# Recognition of a bacterial arsenate reductase-like protein by a nanobody

The target is a putative arsenate reductase-like protein from bacteria, and the binder is a 124-residue nanobody.

Target sequence: MNIQIIGTKKCNDTKKAERFFKERGIKFHFKDLTEKGLTKGELDNIIRKISLDDLLDKEGKQYKKRNLEYMVYDIEEELLNDPLLLKTPIVRNGNDVTLGYQPDIWKKWISE

Starting nanobody: EVQLVESGGGLVQPGGSLRLSCAASGFILSDDWMSWVRQAPGKGLEWIGRITPDGSTEYNPSLESLVTISRDNSKNTLYLQMNSLRAEDTATYYCARDTNPDGRRFYLSSFDVWGQGTTVTVSS

Modelled complex:
Amino acid sequence: MNIQIIGTKKCNDTKKAERFFKERGIKFHFKDLTEKGLTKGELDNIIRKISLDDLLDKEGKQYKKRNLEYMVYDIEEELLNDPLLLKTPIVRNGNDVTLGYQPDIWKKWISE
Amino acid sequence: EVQLVESGGGLVQPGGSLRLSCAASGFILSDDWMSWVRQAPGKGLEWIGRITPDGSTEYNPSLESLVTISRDNSKNTLYLQMNSLRAEDTATYYCARDTNPDGRRFYLSSFDVWGQGTTVTVSS
Repeated sequence: MNIQIIGTKKCNDTKKAERFFKERGIKFHFKDLTEKGLTKGELDNIIRKISLDDLLDKEGKQYKKRNLEYMVYDIEEELLNDPLLLKTPIVRNGNDVTLGYQPDIWKKWISE
Repeated sequence: EVQLVESGGGLVQPGGSLRLSCAASGFILSDDWMSWVRQAPGKGLEWIGRITPDGSTEYNPSLESLVTISRDNSKNTLYLQMNSLRAEDTATYYCARDTNPDGRRFYLSSFDVWGQGTTVTVSS
């Protein structure tokens, strides 16, 4: 089991994800999107399971601040260059990935 | 073989009007969803509006009072009428064919054919 939690410290669901694994004694790596964005390799692996459209936080503050609703852009480039556009948390277990607070899926990972 | 060519750009004074043209070749213009997009110097691509195959139009709310999209199917040509132009309307204007018009998200990958653009400068 190789857990990475990707999010921000102010995101409640990111905090819940961290608590979920910590309470169960499972080590994880935390990536803080306010400090470091996704690499191209990380994004390529995530989008094998979760679409670029689903990863974009269209209700988020950064999306609204940049007025992206009526802009034409390369969504992959934007998510790499402006990580605050991502929905959080993104939780990875090797090649498996979830978006948002998904404790039922994480419980299945632990029981395997 | 599929091409879009914009024309009609130039220098115009504030408050002026201008009509841009987009000539299509290699396909029937009215078979596709077509958009106008602009890029001000140093800015991102801003979606202006679109026309559907049946002739319905939709506009970026921030621009809808300034622009009108139309087409002439006999000339296979798309138009953008711009009125009451301001300095902030200085940009390169593009027409583009939209292959995935199912939402309000204008991802670059949805536009498969672009013109080279025509430049509009609004200046005293």

Residues are numbered sequentially along each chain, without an antibody numbering scheme. All structures and binding outcomes here are computed predictions, and none has been measured.

## The site

The site centres on a target loop running from Glu69 to Asp74. It also takes in the loop residues Leu56 and Lys58 and the helical residues Asp53, Tyr63 and Ile75.

In the nanobody framework, Leu45 and Trp47 form backbone hydrogen bonds with target Val72 and Tyr70, respectively. The third binding loop, CDR3, adds backbone bonds from Phe106 and Leu108 to target Tyr73, while its Arg105 and Tyr107 reach target Asp53. Each variant is built on the best design so far and compared with it.

## Phe106 to Leu and Tyr107 to Lys

The predicted effect of Phe106 to Leu with Tyr107 to Lys is to weaken binding greatly. Originally, Phe106 lies against target Glu69, Tyr70 and Val72, while Tyr107 hydrogen-bonds to target Asp53 and packs against it, Leu56, Tyr73 and Ile75. The variant cannot be placed reliably, so its contacts are unknown, though lysine may be a poor match for that partly nonpolar patch.

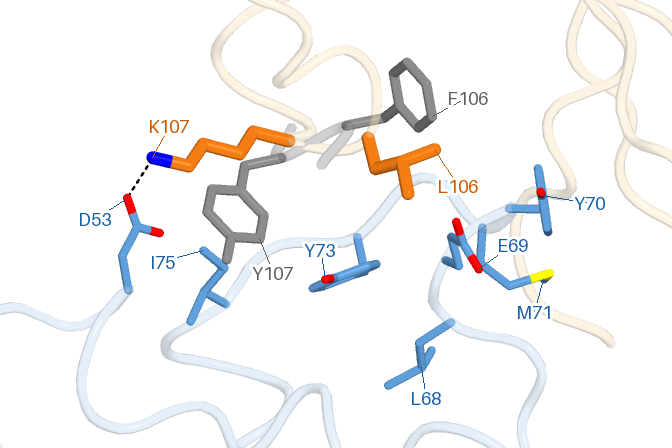
Phe106 to Leu and Tyr107 to Lys, with old side chains gray, new ones orange, and target residues including Asp53, Tyr70 and Tyr73 blue. Each close-up shows one of several predicted models, with close polar atoms joined by dashes; the description keeps to bonds found in a majority of the models.

## Thr52 to Ser and Phe106 to Leu

For Thr52 to Ser with Phe106 to Leu, the computed verdict is a gain, and both are carried forward. Leu106 keeps the backbone bond to target Tyr73 and the packing on Tyr70 and Val72, trading Glu69 for Met71. Binder Arg105 stops packing against target Lys58, and position 52, in CDR2, has no lasting contact either way.

Leucine may fit this nonpolar stretch better, although neither substitution is isolated. Its success here points to Lys107 as the likely problem in the previous variant.

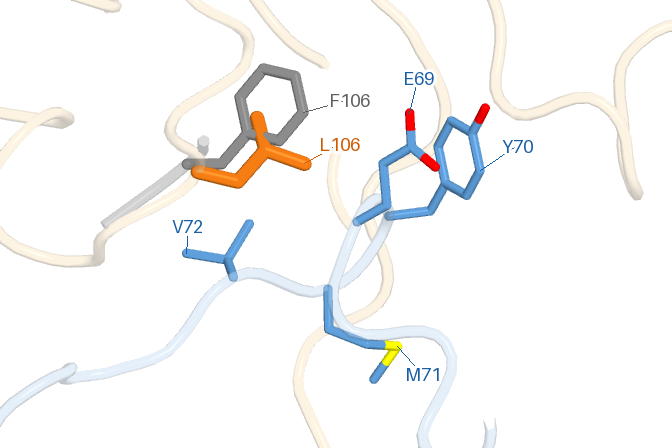
Phe106 to Leu beside target Glu69, Tyr70, Met71 and Val72.

## Arg104 to Met and Phe111 to Trp

With Arg104 to Met and Phe111 to Trp in CDR3, the binder is predicted to fall far short of the best design so far. Arg104 forms a salt bridge with target Glu69 and a hydrogen bond with Tyr70, whereas methionine only grazes Tyr70. Trp111 still meets target Val72, but binder Leu106 no longer does. The larger ring may crowd the packing around that valine, though either substitution could contribute.

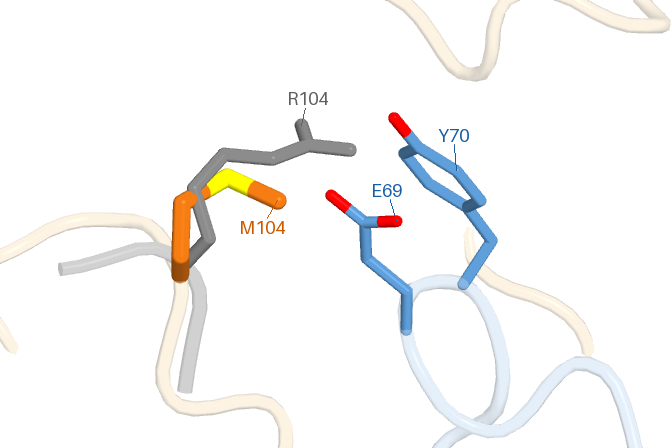
Arg104 to Met beside target Glu69 and Tyr70.

## Arg104 to Met and Tyr107 to Arg

In the variant carrying Arg104 to Met and Tyr107 to Arg, the modelled interaction suffers badly. Met104 finds no steady partner. Arg107 makes a salt bridge with target Asp53 and touches Ile75, but lacks the tyrosine's packing on Leu56 and Tyr73. The new charge pair apparently cannot repay the combined losses.

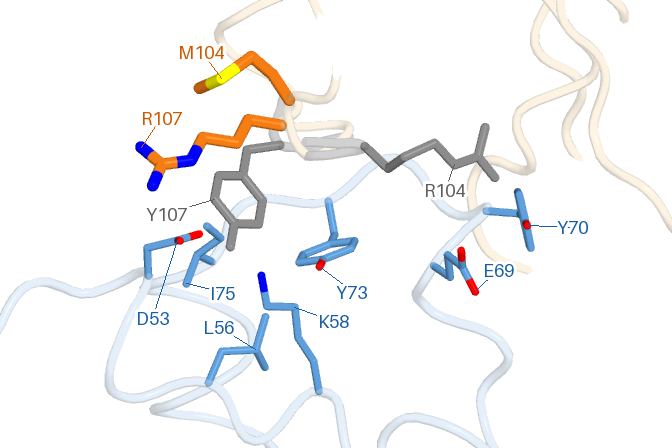
Arg104 to Met and Tyr107 to Arg with target Asp53, Glu69, Tyr73 and Ile75.

## Leu108 to Thr

Modelled with the target, the Leu108 to Thr variant seems to bind about equally well, and it is not kept. Threonine gives up packing on target Val72 and Asp74 but retains both the packing and the backbone bond with Tyr73. The main chain may matter more here than leucine's reach.

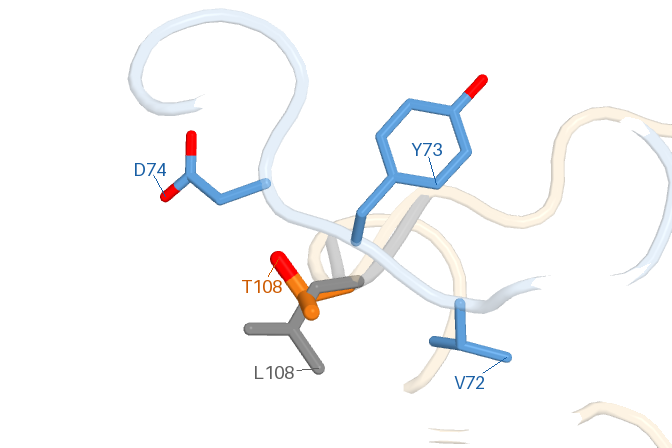
Leu108 to Thr beside target Val72, Tyr73 and Asp74.

## Arg104 to Leu

There is reason to expect that Arg104 to Leu makes binding neither stronger nor weaker. Packing on target Tyr70 replaces the polar links to Glu69 and Tyr70, and binder Leu108 loses touch with target Val72. The salt bridge thus appears dispensable, at least when a nonpolar contact takes its place.

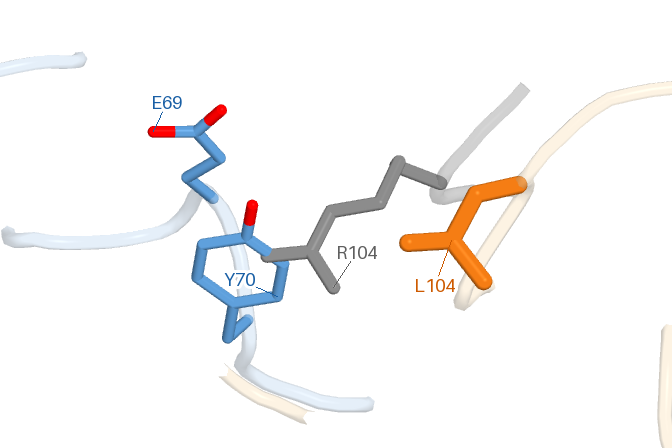
Arg104 to Leu beside target Glu69 and Tyr70.

## Thr57 to Ile and Arg104 to Leu

Combining Thr57 to Ile with Arg104 to Leu leaves predicted binding much as it is. Binder position 57, in CDR2, has no steady target contact in either form. Leu104 again rests on target Tyr70, and binder Leu108 again leaves target Val72. A new hydrogen bond from binder Tyr107 to target Lys58 brings no evident net benefit.

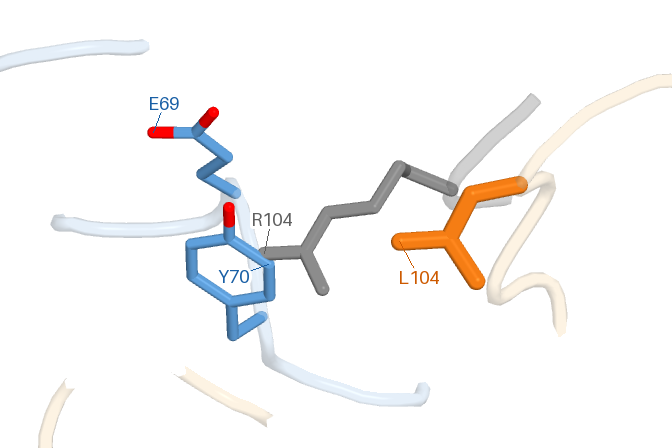
Arg104 to Leu in this variant, with target Glu69 and Tyr70.

## Arg104 to Ile and Tyr107 to Ser

For Arg104 to Ile with Tyr107 to Ser, the computed verdict is a large loss. Serine merely brushes target Val72, Tyr73 and Ile75 and makes no hydrogen bond to Asp53. Ile104 sits against target Asp53 and Ile75, away from arginine's partners, and binder Arg105 loses its salt bridge to Asp53. This suggests that CDR3 rearranges around the space the ring vacates.

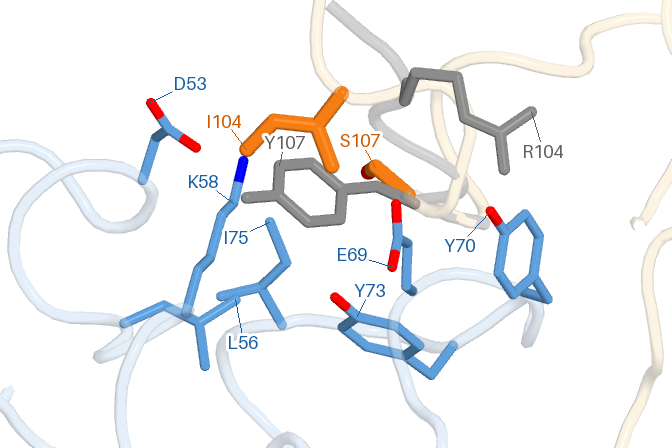
Arg104 to Ile and Tyr107 to Ser with target Asp53, Glu69, Tyr73 and Ile75.

## Tyr107 to Leu

With Tyr107 to Leu in place, the binder is predicted to underperform the best design so far. Leucine preserves packing on target Tyr73 and Ile75 but misses Asp53 and Leu56. The salt bridge from binder Arg104 to target Glu69 also disappears. This single substitution suggests that nonpolar bulk does only part of the job of tyrosine, which offers a longer, flat side chain with a polar tip.

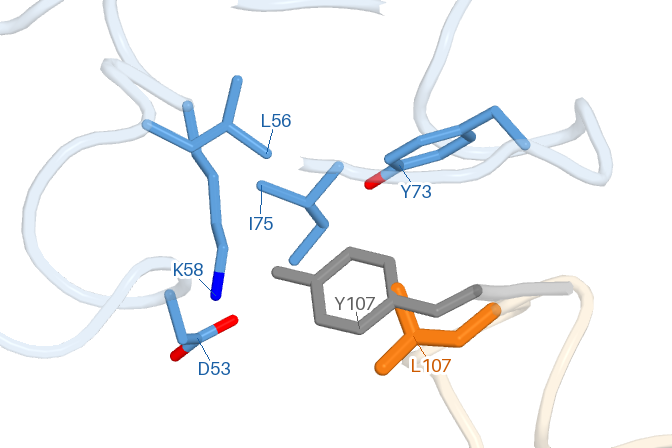
Tyr107 to Leu among target Asp53, Leu56, Tyr73 and Ile75.

## Leu106 to Phe and Leu108 to Tyr

When Leu106 to Phe accompanies Leu108 to Tyr, the modelled interaction suffers. Both backbone bonds to target Tyr73 survive, but Phe106 exchanges target Met71 for Glu69, and Tyr108 packs on Val72 alone, without Tyr73 or Asp74. Binder Arg104 also loses its salt bridge. Two added rings may follow the target loop less closely than two leucines do.

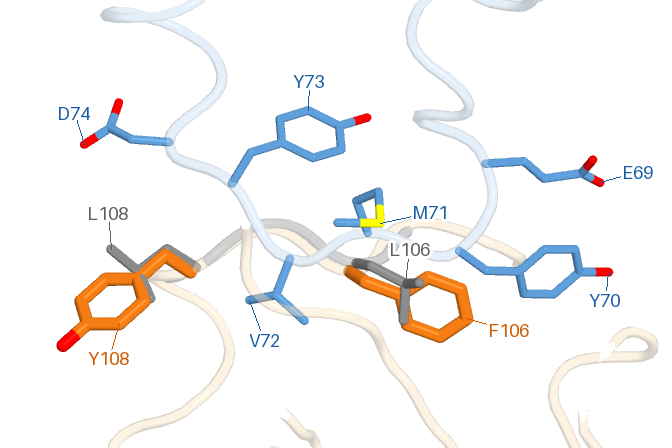
Leu106 to Phe and Leu108 to Tyr along target Glu69 through Asp74.

## Arg104 to Asn and Arg105 to Thr

The variant with Arg104 to Asn and Arg105 to Thr seems, as modelled, no different in binding strength. Asn104 has no steady contact and Thr105 lies against target Lys58, so the salt bridges to target Glu69 and Asp53 are both gone. Exposed charge pairs often contribute little, and removing a positive charge near Lys58 may offset some of the cost.

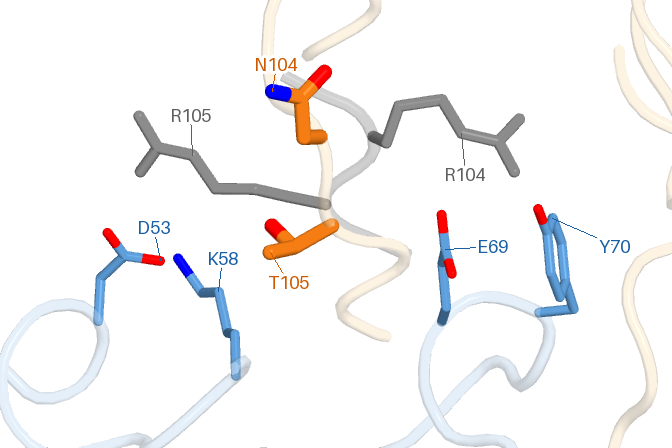
Arg104 to Asn and Arg105 to Thr with target Asp53, Lys58, Glu69 and Tyr70.

## Ser30 to Gly and Thr57 to Ile

Ser30 to Gly with Thr57 to Ile is expected to make binding neither stronger nor weaker. These binder positions, in CDR1 and CDR2, have no persistent target contact before or after, which fits the neutral result.

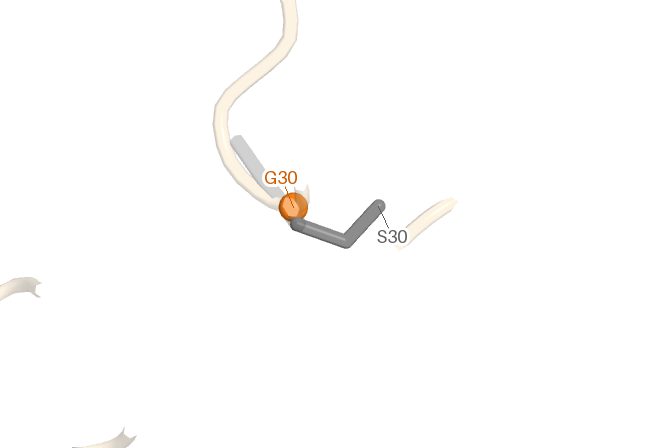
Ser30 to Gly, with no target residue close enough to draw.

## Ile28 to Thr

What Ile28 to Thr does to predicted binding is strengthen it, and the substitution joins Ser52 and Leu106 in the best design so far. Neither side chain at this CDR1 position steadily touches the target, so the contacts do not explain the gain.

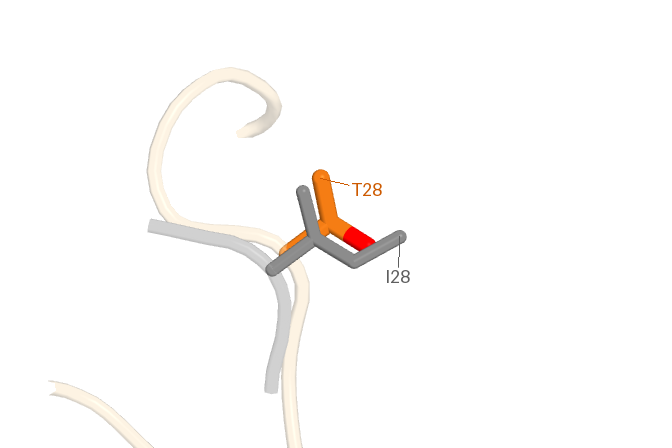
Ile28 to Thr, with no target residue near enough to show.

## Leu106 to Met and Tyr107 to Gly

For Leu106 to Met with Tyr107 to Gly, the computed verdict is a heavy loss. Met106 keeps its backbone bond but packs on target Lys58 and Tyr73 in place of Tyr70, Met71 and Val72. Gly107 only skims the target and loses the hydrogen bond to its Asp53. Glycine removes the ring and may also loosen CDR3, although methionine could share the responsibility.

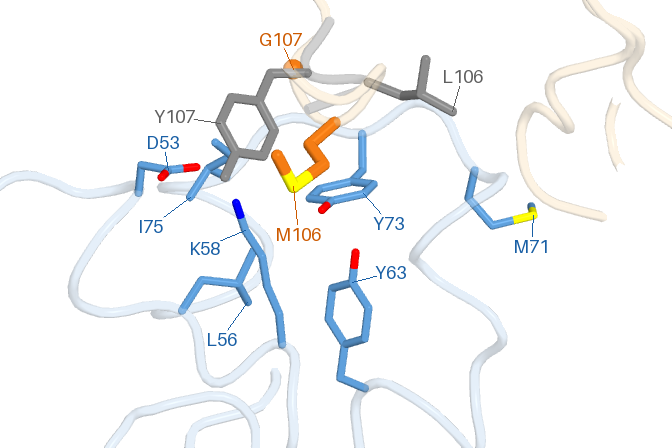
Leu106 to Met and Tyr107 to Gly with target Asp53, Lys58, Met71 and Tyr73.

## Arg105 to Ser and Phe111 to Pro

With Arg105 to Ser and Phe111 to Pro in place, the binder is predicted to trail the best design so far by a wide margin. Beforehand, Arg105 has only glancing contact with target Asp53 and Lys58, while Phe111 presses on Val72. No dependable arrangement emerges for the variant. Proline is the likelier cause, since it removes an aromatic ring and constrains the backbone, whereas position 105 has already tolerated threonine.

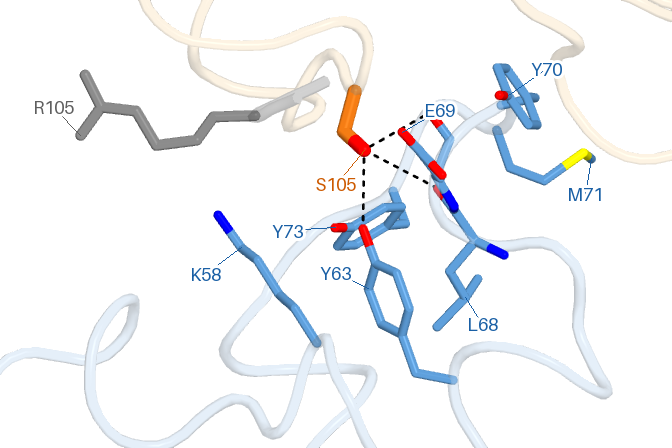
Arg105 to Ser with target residues including Lys58, Tyr63 and Glu69.

## Arg104 to Tyr and Tyr107 to Phe

In the variant combining Arg104 to Tyr and Tyr107 to Phe, the modelled interaction suffers. Position 104 swaps its salt bridge with target Glu69 for packing on Lys58. Phe107, like leucine earlier, holds target Tyr73 and Ile75 but loses Asp53 and Leu56. The parallel suggests that the Tyr107 hydroxyl helps seat the ring, though this pair does not isolate its effect.

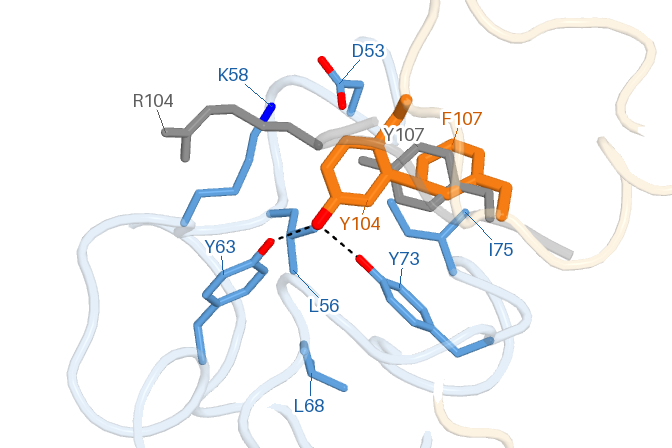
Arg104 to Tyr and Tyr107 to Phe with target Asp53, Leu56, Lys58 and Tyr73.

## Trp33 to His

Modelled in the complex, the Trp33 to His variant appears to bind much as before. Neither ring at this CDR1 position makes a sustained target contact, and tryptophan is retained.

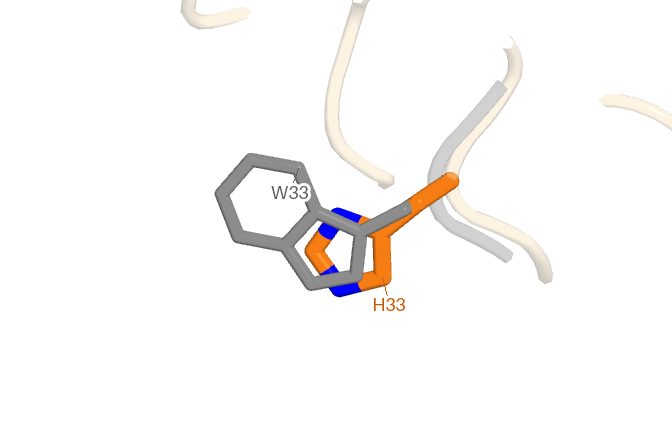
Trp33 to His, with no target residue close enough to draw.

## Arg105 to Ser and Leu106 to Tyr

There is reason to expect that Arg105 to Ser with Leu106 to Tyr makes binding weaker. Ser105 replaces arginine's marginal contacts with a hydrogen bond to target Lys58. Tyr106 still meets target Tyr70 and Val72 but loses Met71 and the backbone bond to Tyr73. The larger side chain may pull the two main chains out of alignment.

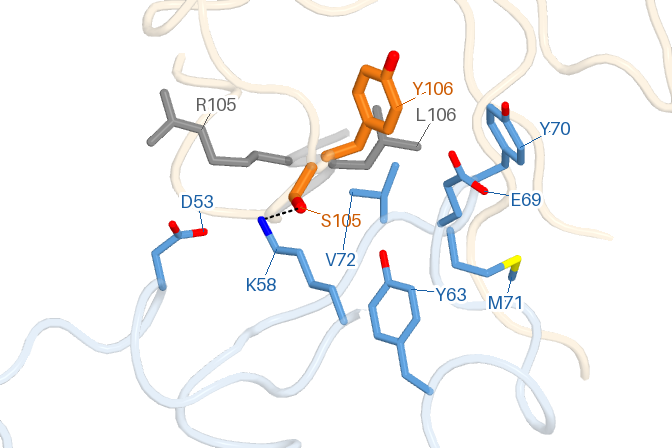
Arg105 to Ser and Leu106 to Tyr with target Lys58, Tyr70, Met71 and Val72.

## Asp32 to Tyr and Ser110 to Asp

The predicted effect of Asp32 to Tyr with Ser110 to Asp is to strengthen binding, and both are kept. The pair removes a negative charge from CDR1 and adds one to CDR3. Neither position has a steady target contact before or after, so the gain is unexplained and cannot be assigned to either.

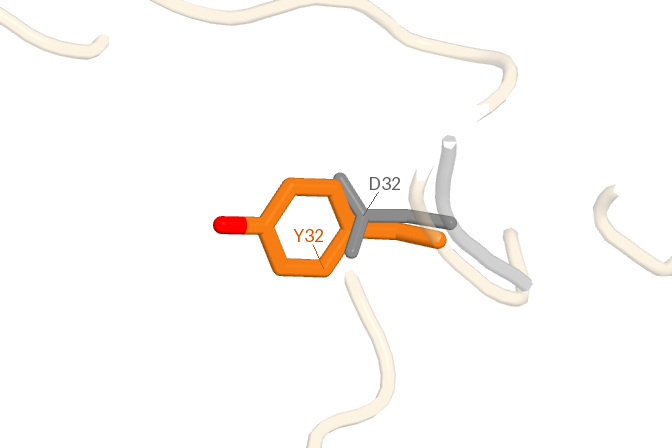
Asp32 to Tyr, with no target residue near enough to show.

## The resulting design

The best design overall carries Ile28 to Thr, Asp32 to Tyr, Thr52 to Ser, Phe106 to Leu and Ser110 to Asp. It is predicted to bind far better than the starting nanobody, and its interface is modelled with confidence. Of the five new residues, only Leu106 steadily touches the target.

Final nanobody: EVQLVESGGGLVQPGGSLRLSCAASGFTLSDYWMSWVRQAPGKGLEWIGRISPDGSTEYNPSLESLVTISRDNSKNTLYLQMNSLRAEDTATYYCARDTNPDGRRLYLSDFDVWGQGTTVTVSS

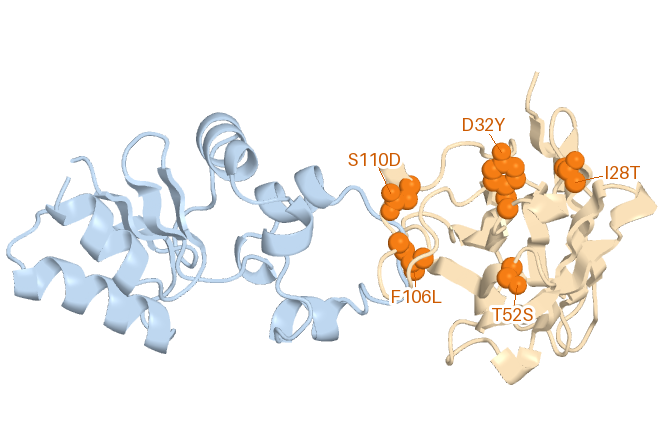
The final complex, with the target pale blue, the binder pale orange, and side chains that differ from the start as orange spheres.

## What this target wants from a binder

The predictions favor a binder that pairs its backbone with target Tyr70, Val72 and Tyr73 and surrounds Val72 with nonpolar side chains. Binder Val37, Leu45, Leu106, Leu108, Phe111 and Trp114 provide that enclosure, while binder Trp47, Asn60 and Pro61 cover target Tyr70.

In CDR3, they favor tyrosine at 107, which combines packing on target Leu56, Tyr73 and Ile75 with a hydrogen bond to Asp53. Every variant that replaces it fares worse. The preferred binder residues nearby are leucine at 106, leucine or threonine at 108, and phenylalanine at 111, while 104 and 105 can do without their charges.

The predictions discourage aromatic rings at 106 and 108, and tryptophan or proline at 111, although that evidence comes from paired substitutions. They also support exploring positions outside the contact surface, where some substitutions improve computed binding for reasons the contacts do not reveal.